# Nanobody variants against a carboxypeptidase regulatory-like domain-containing protein

The starting design was a 120-residue nanobody (VHH) modelled against a carboxypeptidase regulatory-like domain-containing protein from Pseudomonadota. All structures, and all gains, losses and neutral effects described here, were computed rather than measured.

Target sequence: MPQIILMQPGQPVADFGVIGTKITVAGAMVDAADHQSDSGQIVEIRHNGATAQVGGDGAYLAIIEIPPAQYSDAVYGGEGEPDTPAQRLPLDPNTLVITLWPTA

Starting nanobody: ELQLVESGGGLVQAGGSLTVSCAASGDTSRILMMGWSRQAPGKERELVAEIFANGSAIYADTVKGRFTISRDNAKNTLYLQMNSLKPEDTAMYYCAAVLRSDSPVLPAHWGQGTQVTVSG

Predicted starting complex, target first:
């Protein structure tokens, strides 16, 4: 479960859902795993005109903080080159932070 | 108990610079993240800048390149350096902070604000 932050507790927020690394806010869907890189990333969900979208210049609905990618150690089965080089690990949904802004 | 006190607001000429500060006291060891928002008369409160636990920051498009958020963890103080100020930057500036806890949902805590007025 991602960590949820309410910018103004007690105020209404956009309808949102989380399934694994997939986040839906007011109908806009983001897979946080697709946005993860070797540095931390921030994805903004905004209400742009009639719809919620990633990015844009409308009112904030949510901000998703995505940690840097993590890697496994290389695996060596003998001398020389590794049998398995370091591999990018799956994004753990529990490392996500979602900040929700009031809709009204 | 966390308390946030903003300071450093005032009157400044267009094109000038100003630094606002937010001093945190109380349960400061649990601070997870901090940020600045602002509200001009007749407008919605809007995000100005936010600094996350990993040290990354975001900025509103209207302030990018002019404003810098920073945090002194030893002093539990958040700063906003504002350069190339415009009359449109006139607003009440609010500090926010989030405390780490066992709760799955964390509220933001707000200060009372500091007024910044930019005259042309």
């Amino acid at each position: 479960m991602p960590q949820i932050i309410l910018m103004q507790p007690g105020q209404p927020v956009a309808d949102f859902g989380v399934i694994g690394t997939k986040i839906t806010v007011a109908g806009a869907m983001v897979d946080a795993a697709d946005h993860q890189s070797d540095s931390g990333q921030i994805v903004e969900i905004r209400h742009n005109g009639a719809t919620a979208q990633v990015g844009g210049d409308g009112a904030y609905l949510a901000i998703i903080e995505i940690p840097p990618a993590q890697y496994s150690d290389a695996v060596y089965g003998g001398e020389g080159e590794p049998d398995t080089p370091a591999q990018r690990l799956p994004l753990d949904p529990n490392t996500l932070v979602i900040t929700l802004w009031p809709t009204a | 108990e966390l308390q946030l006190v903003e300071s450093g607001g005032g009157l400044v000429q267009a094109g000038g610079s100003l630094t606002v500060s937010c001093a945190a006291s109380g349960d400061t060891s649990r601070i997870l993240m901090m940020g600045w928002s602002r509200q001009a008369p007749g407008k919605e409160r809007e995000l100005v800048a936010e600094i996350f636990a990993n040290g990354s920051a975001i900025y509103a498009d209207t302030v990018k390149g002019r404003f810098t958020i920073s945090r002194d963890n030893a002093k539990n103080t958040l700063y906003l350096q504002m350069n190339s100020l415009k009359p449109e930057d006139t607003a009440m500036y609010y500090c926010a902070a989030v405390l780490r806890s066992d709760s799955p949902v964390l509220p933001a805590h707000w200060g009372q604000g500091t007024q910044v007025t930019v005259s042309g």

Numbering is sequential along each chain and follows no antibody scheme. Residues belong to the nanobody unless marked as the target's.

CDR3 lay along the target's N-terminal strand, with P104, L106 and A108 forming backbone-to-backbone hydrogen bonds to the stretch from target I4 to L6. Around this pairing, M33 and V98 rested on target I5, and W110 on target M7. On a second patch, F52 and I58 of CDR2 covered target I42 and I63, while framework L47 met target Y60 and W101.

## CDR3 and the target's N-terminal strand

The first mutant carried V105->W, replacing a valine that lay against target I4 and L6. Computed against the starting design, the mutation was negative for binding. No reliable binding mode emerged, so contacts could not explain the loss, although the bulky indole may have been hard to accommodate in this version of the interface.

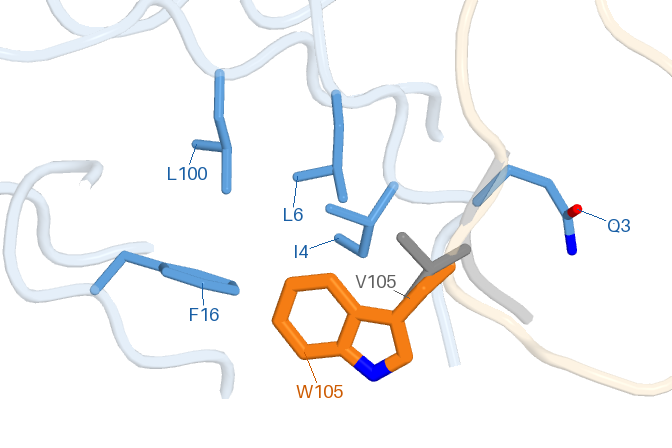
V105->W is shown with the old side chain in gray, the new one in orange, and target Q3, I4, L6, F16 and L100 in blue. These views use one predicted model apiece and draw its polar contacts as dashes; some don't hold up in repeat predictions, and the text doesn't count them.

A108->Y altered an alanine that paired with the backbone of target L6 and touched target M7. This variant, set against the running best, was a weaker predicted binder. It too could not be placed with confidence. A tyrosine ring was plausibly too large for a position so close to the target backbone.

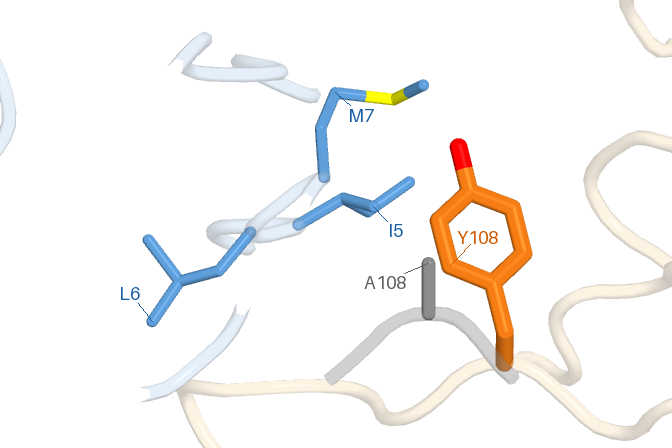
A108->Y is shown with target I5, L6 and M7.

## CDR1, CDR2 and the interface rim

L32->R changed a CDR1 leucine that had no lasting contact with the target. The resulting nanobody was predicted to bind far more tightly and became the running best. R32 formed a salt bridge with target E65 and leaned on target V97. In the framework, E44 gained contact with target A104, and D61 with target D57 and the backbone of target G58. The likely main cause was arginine's combination of reach and positive charge, which suits an acidic residue beside a hydrophobic one.

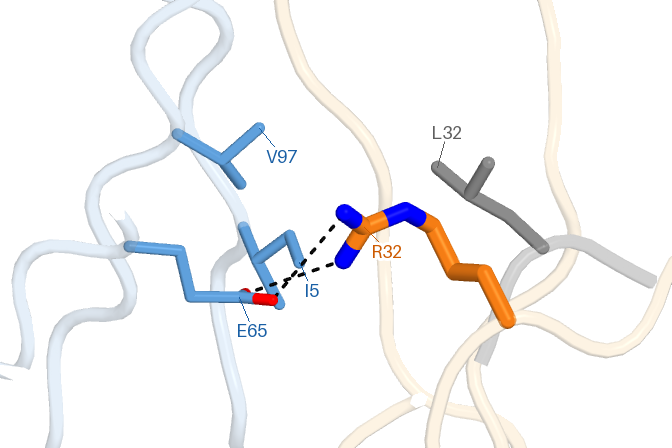
L32->R is shown with target I5, E65 and V97.

In CDR2, Y59->N replaced a tyrosine whose backbone hydrogen-bonded to target Y60. The computed effect on binding was essentially flat, and the mutation was not kept. N59 only grazed target Y60, suggesting that neither the ring nor that hydrogen bond was essential.

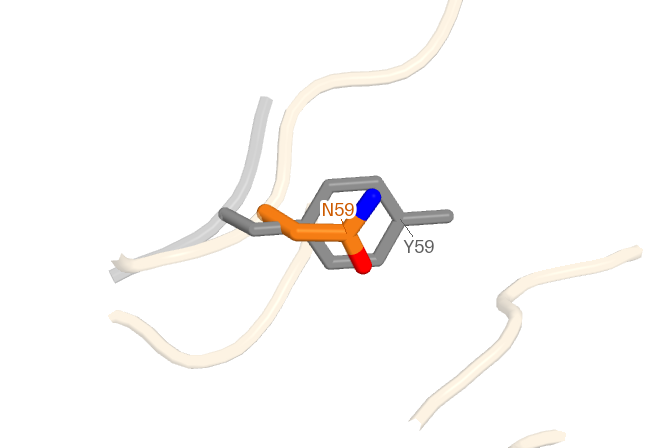
Y59->N is shown, with no target residue near enough to draw.

R32->I exchanged the arginine contacting target E65 and V97 for a branched hydrophobic residue. Set against the running best, the variant was a far weaker predicted binder. I32 made no persistent contact, and D61 lost its hydrogen bond to target G58, although M33 now touched target M7. Isoleucine apparently lacked both the length and the charge to use this site.

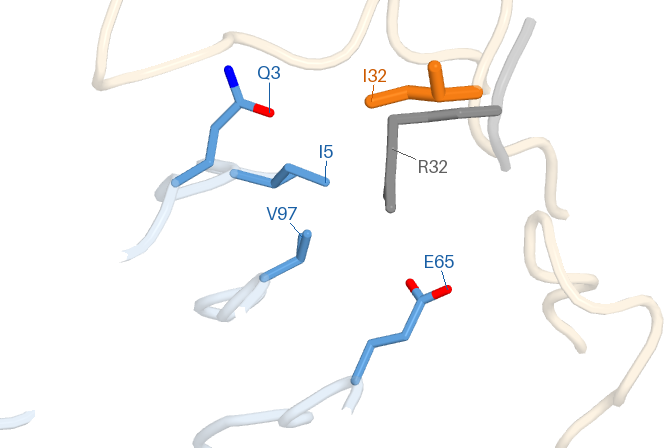
R32->I is shown with target Q3, I5, E65 and V97.

D102->E lengthened an acidic CDR3 side chain that just brushed target Q3. The resulting nanobody was expected to bind about as tightly as the running best, which stayed in place. E102 was similarly peripheral, so the extra methylene probably had little to engage.

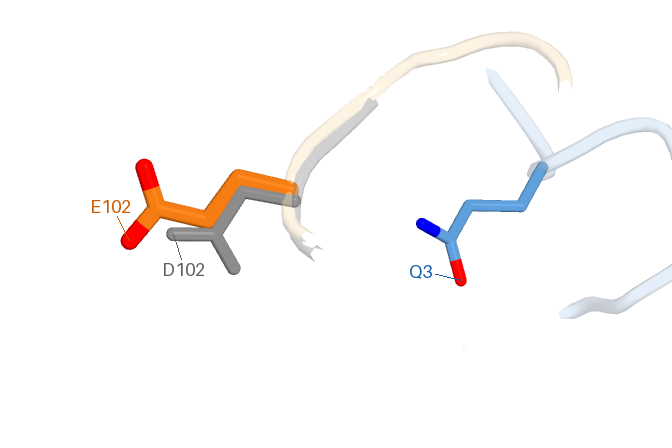
D102->E is shown with target Q3.

R32->M put a long, flexible, uncharged side chain where arginine had met target E65 and V97. Computed against the running best, it was negative for binding. M32 still reached target V97 but could not form the salt bridge, implying that hydrophobic contact supplied only part of arginine's contribution.

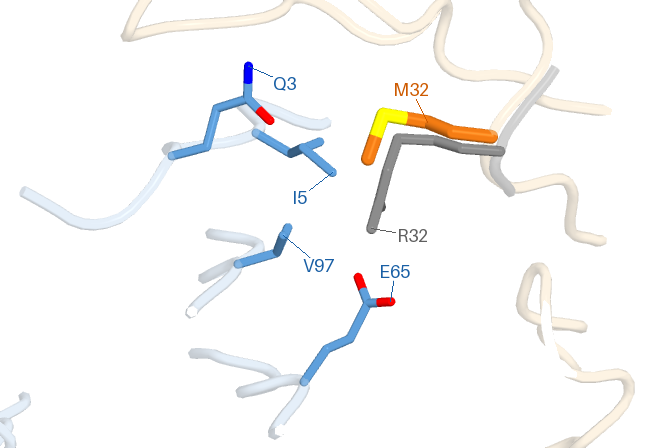
R32->M is shown with target Q3, I5, E65 and V97.

F52->A removed the CDR2 ring that spanned target I42, I63 and E65. This variant was a far weaker predicted binder than the running best. A52 touched only target I42. The R32 salt bridge disappeared, as did the contacts of I58 and Y59 with target Y60, while I58 settled on target I42 and the nanobody's E50 came near the like-charged target E65. The ring therefore seemed both to cover hydrophobic surface and to support the arrangement of its neighbours.

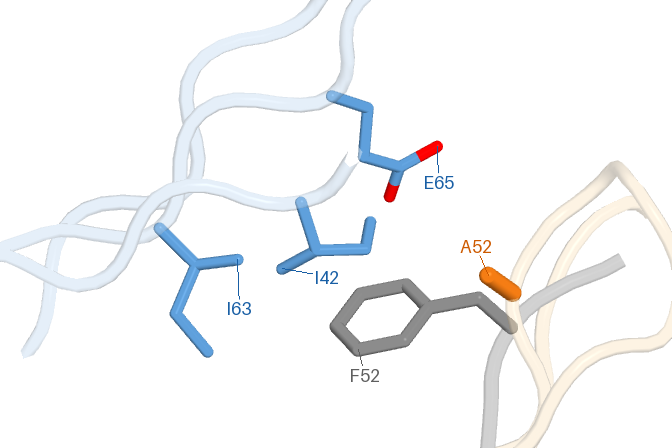
F52->A is shown with target I42, I63 and E65.

A57->I enlarged a CDR2 residue with no consistent target contact. The resulting nanobody was predicted to bind more tightly and became the running best, now carrying R32 and I57. The contacts did not explain the gain. I57 also stayed clear of the target, I58 lost contact with target I63, and Y59 lost its hydrogen bond to target Y60. D61 was no longer close to the like-charged target D57, which may have helped, or the β-branched isoleucine may have steadied the local backbone.

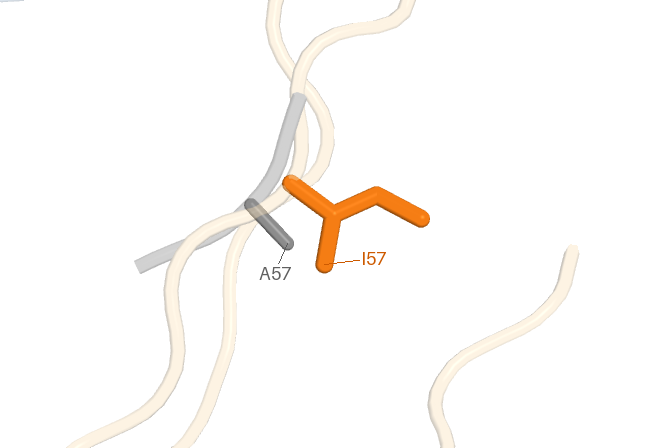
A57->I is shown, with no target residue near enough to draw.

## CDR3 beside target Q3 and M7

S101->H replaced a serine that hydrogen-bonded to target Q3 through its backbone. The computed outcome was about neutral for binding, and serine was retained. H101 made the same bond, as might be expected of a main-chain interaction, and L106 lost contact with target I5 at no evident cost.

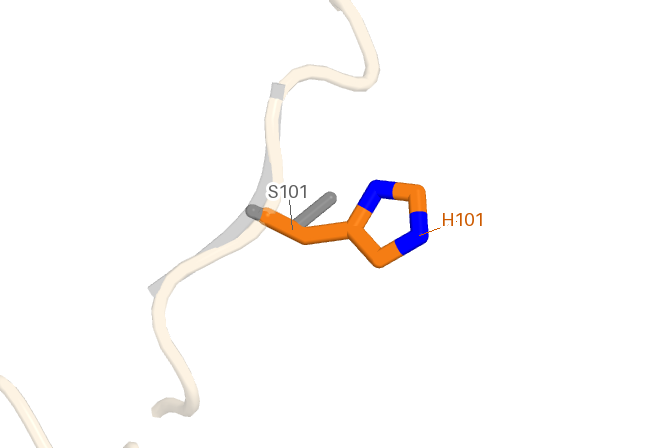
S101->H is shown, with no target residue near enough to draw.

A108->V added two methyl groups to the alanine that paired with target L6 and touched target M7. Set against the running best, the variant was a stronger predicted binder, and V108 was carried forward with R32 and I57. Valine still lay against target M7. Elsewhere, R45 gained contact with target Q8, and N54 touched target G40 and hydrogen-bonded to its backbone. In exchange, positions 106 and 108 lost their backbone bonds to target L6, V105 left that residue, and W110 lost its hydrogen bond to target M7. A modest increase in bulk, unlike the tyrosine, seemed to allow a favorable reseating of the nanobody, although no single contact accounted for the gain.

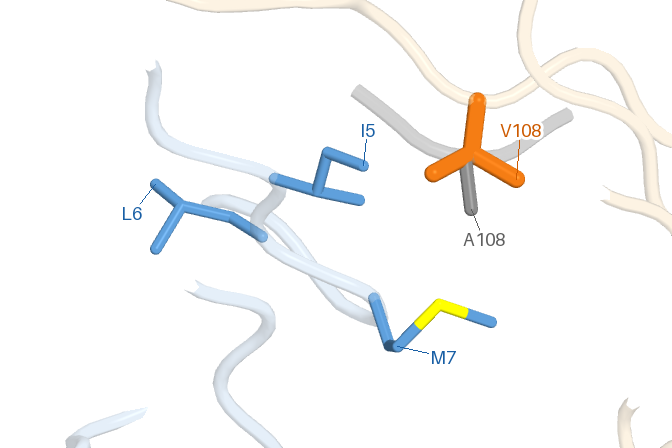
A108->V is shown with target I5, L6 and M7.

## The surface around target E65

R32->F substituted an aromatic ring for the arginine engaging target E65 and V97. The resulting nanobody was predicted to bind far more loosely than the running best. F32 kept the contact with target V97 but not the salt bridge, and R45 and I58 parted from target Q8 and W101, respectively. Together with leucine, isoleucine and methionine, this result suggested that hydrophobic bulk could not stand in for the charge.

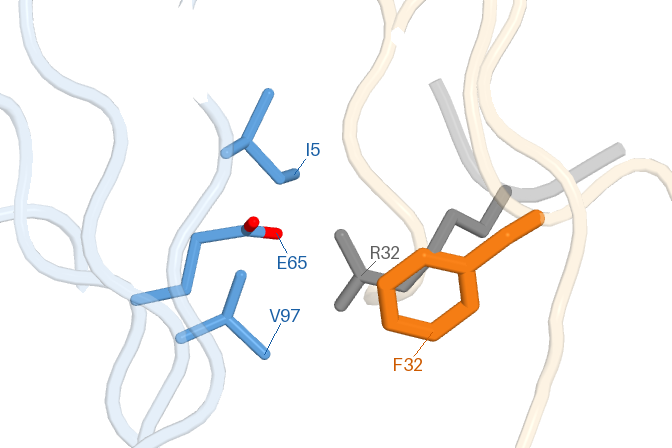
R32->F is shown with target I5, E65 and V97.

F52->L placed an aliphatic side chain where the ring had covered target I42, I63 and E65. Computed against the running best, it was strongly negative for binding. L52 reached only target I42, while N54 lost its hold on target G40, and S56 on target I42. Hydrophobicity alone appeared insufficient without the breadth of the flat ring.

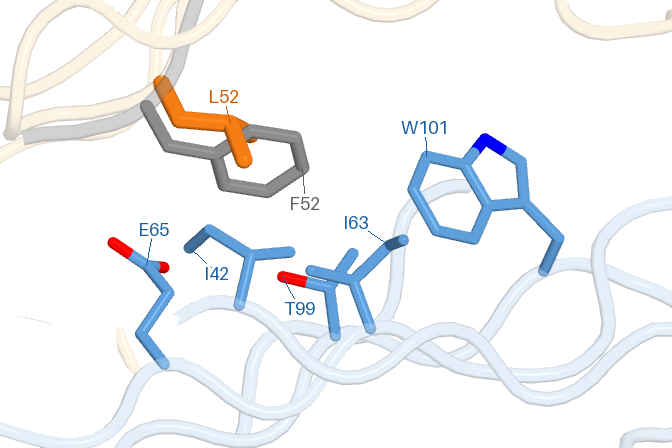
F52->L is shown with target I42, I63, E65, T99 and W101.

F52->T introduced a small polar residue over the same patch of target I42, I63 and E65. This variant was a far weaker predicted binder than the running best. T52 touched only target E65, D61 moved away from target D57 and G58, V108 left target M7, and K64 approached the like-charged target R46. All three replacements thus failed to span the patch, and the accompanying changes suggested that F52 helped to position the wider interface.

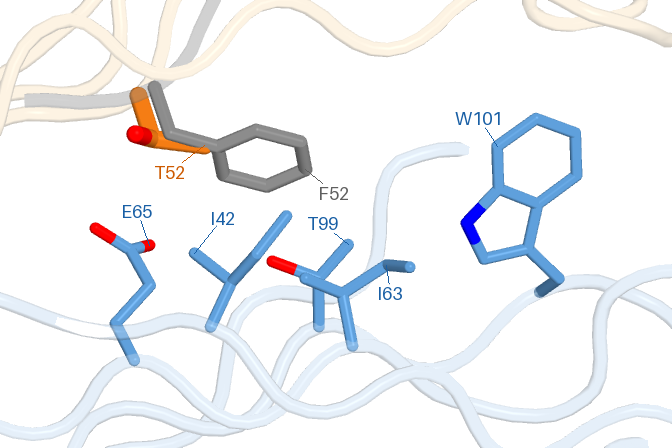
F52->T is shown with target I42, I63, E65, T99 and W101.

## The CDR3 loop and the patch around target W101

V105->W was next made in the background of R32, I57 and V108, where the valine only skimmed target I4. The resulting nanobody was expected to bind about as tightly as the running best and was not adopted. W105 lay against target I4 and L6, and the backbone of R45 gained a hydrogen bond to target Q8, but these additions brought no clear benefit. The same mutation had been unfavorable in the starting design, so the intervening changes may have made room for the indole or made the interface more tolerant of it.

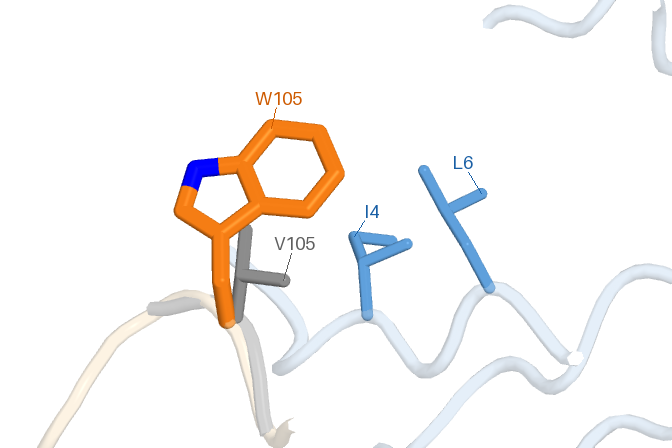
V105->W is shown with target I4 and L6.

S101->T added a methyl group to the serine whose backbone bonded to target Q3. The computed effect was again about flat, leaving the running best unchanged. Threonine preserved the bond, as histidine had, consistent with a minor role for this side chain.

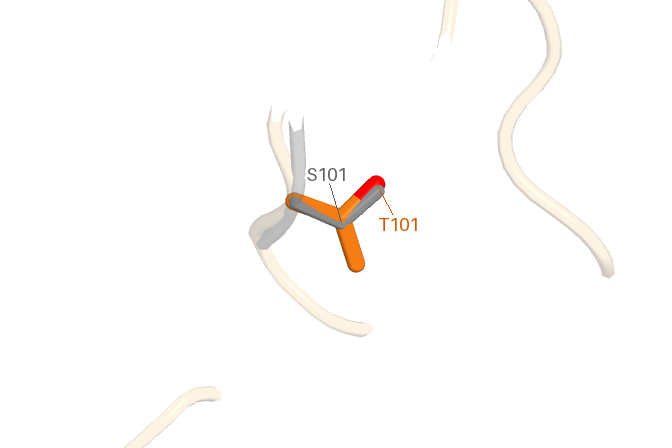
S101->T is shown, with no target residue near enough to draw.

I58->L moved the branch point of a CDR2 side chain that sat against target Y60, I63 and W101. Set against the running best, the variant was a far weaker predicted binder. L58 kept target Y60 and I63 and gained target I42 and E44, but lost target W101. N54 traded its hydrogen bond to target G40 for bonds to the backbone of target Q41 and I66, S56 bonded to target G40 instead, and R45 left target Q8. Isoleucine's shape probably held CDR2 in a better position, and the new contacts did not compensate for the shift.

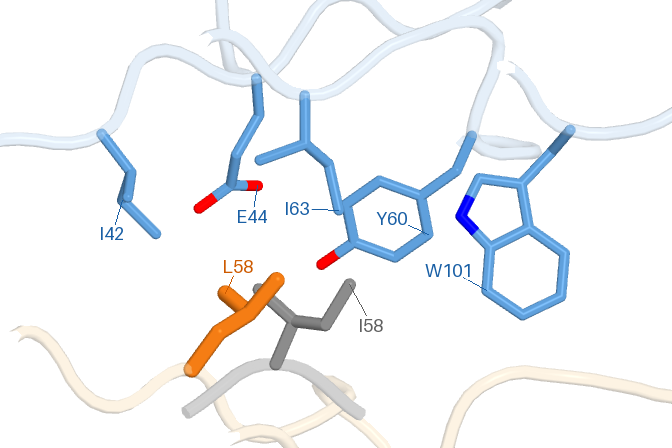
I58->L is shown with target I42, E44, Y60, I63 and W101.

S103->Y enlarged another CDR3 serine that hydrogen-bonded to target Q3 through its backbone. The resulting nanobody was predicted to bind about as tightly as the running best, and the mutation was not kept. Y103 retained the bond and added no contact, suggesting that the ring found nothing useful to cover.

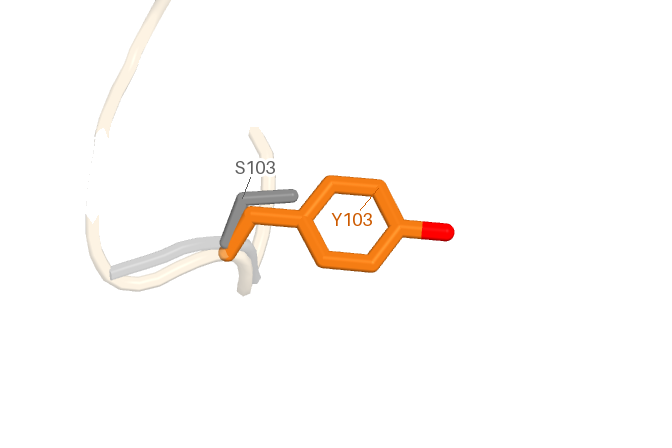
S103->Y is shown, with no target residue near enough to draw.

## The interface as a whole

The best design combined L32->R, A57->I and A108->V. It had a confidently modelled interface and was predicted to bind far better than the starting nanobody.

Final nanobody: ELQLVESGGGLVQAGGSLTVSCAASGDTSRIRMMGWSRQAPGKERELVAEIFANGSIIYADTVKGRFTISRDNAKNTLYLQMNSLKPEDTAMYYCAAVLRSDSPVLPVHWGQGTQVTVSG

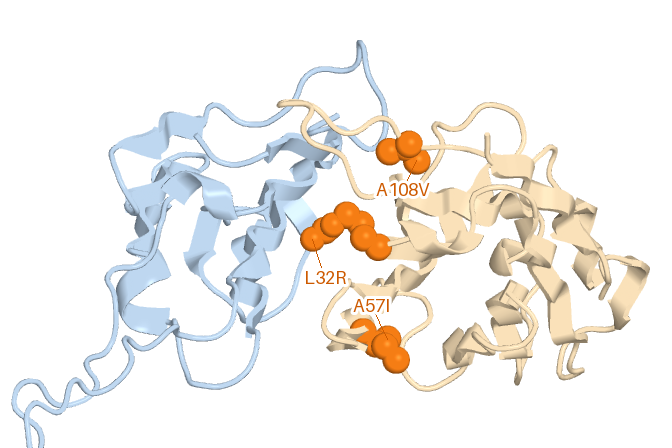
The whole final complex is shown with the target in pale blue, the nanobody in pale orange, and side chains that differ from the start as orange spheres.

The predictions favored a binder with three well-matched side chains on the target's strands. Position 32 called for a long, positively charged residue, with arginine reaching both target E65 and V97. Position 52 called for a broad aromatic ring across target I42, I63 and E65. Position 58 favored isoleucine against target Y60, I63 and W101, beside framework L47.

Along the target's N-terminal strand, the favored design kept backbone pairing with target I4, hydrophobic cover over target I5, and a compact valine at position 108 beside target M7. Isoleucine was also preferred to alanine at position 57, apparently for indirect reasons. Positions 59, 101, 102 and 103 tolerated the substitutions tried but gained nothing clear from them.

The predictions argued against uncharged hydrophobic residues at position 32, smaller nonaromatic residues at 52, leucine at 58 and a ring as large as tyrosine at 108. Tryptophan at 105 was neutral at best, and its effect depended on the rest of the design.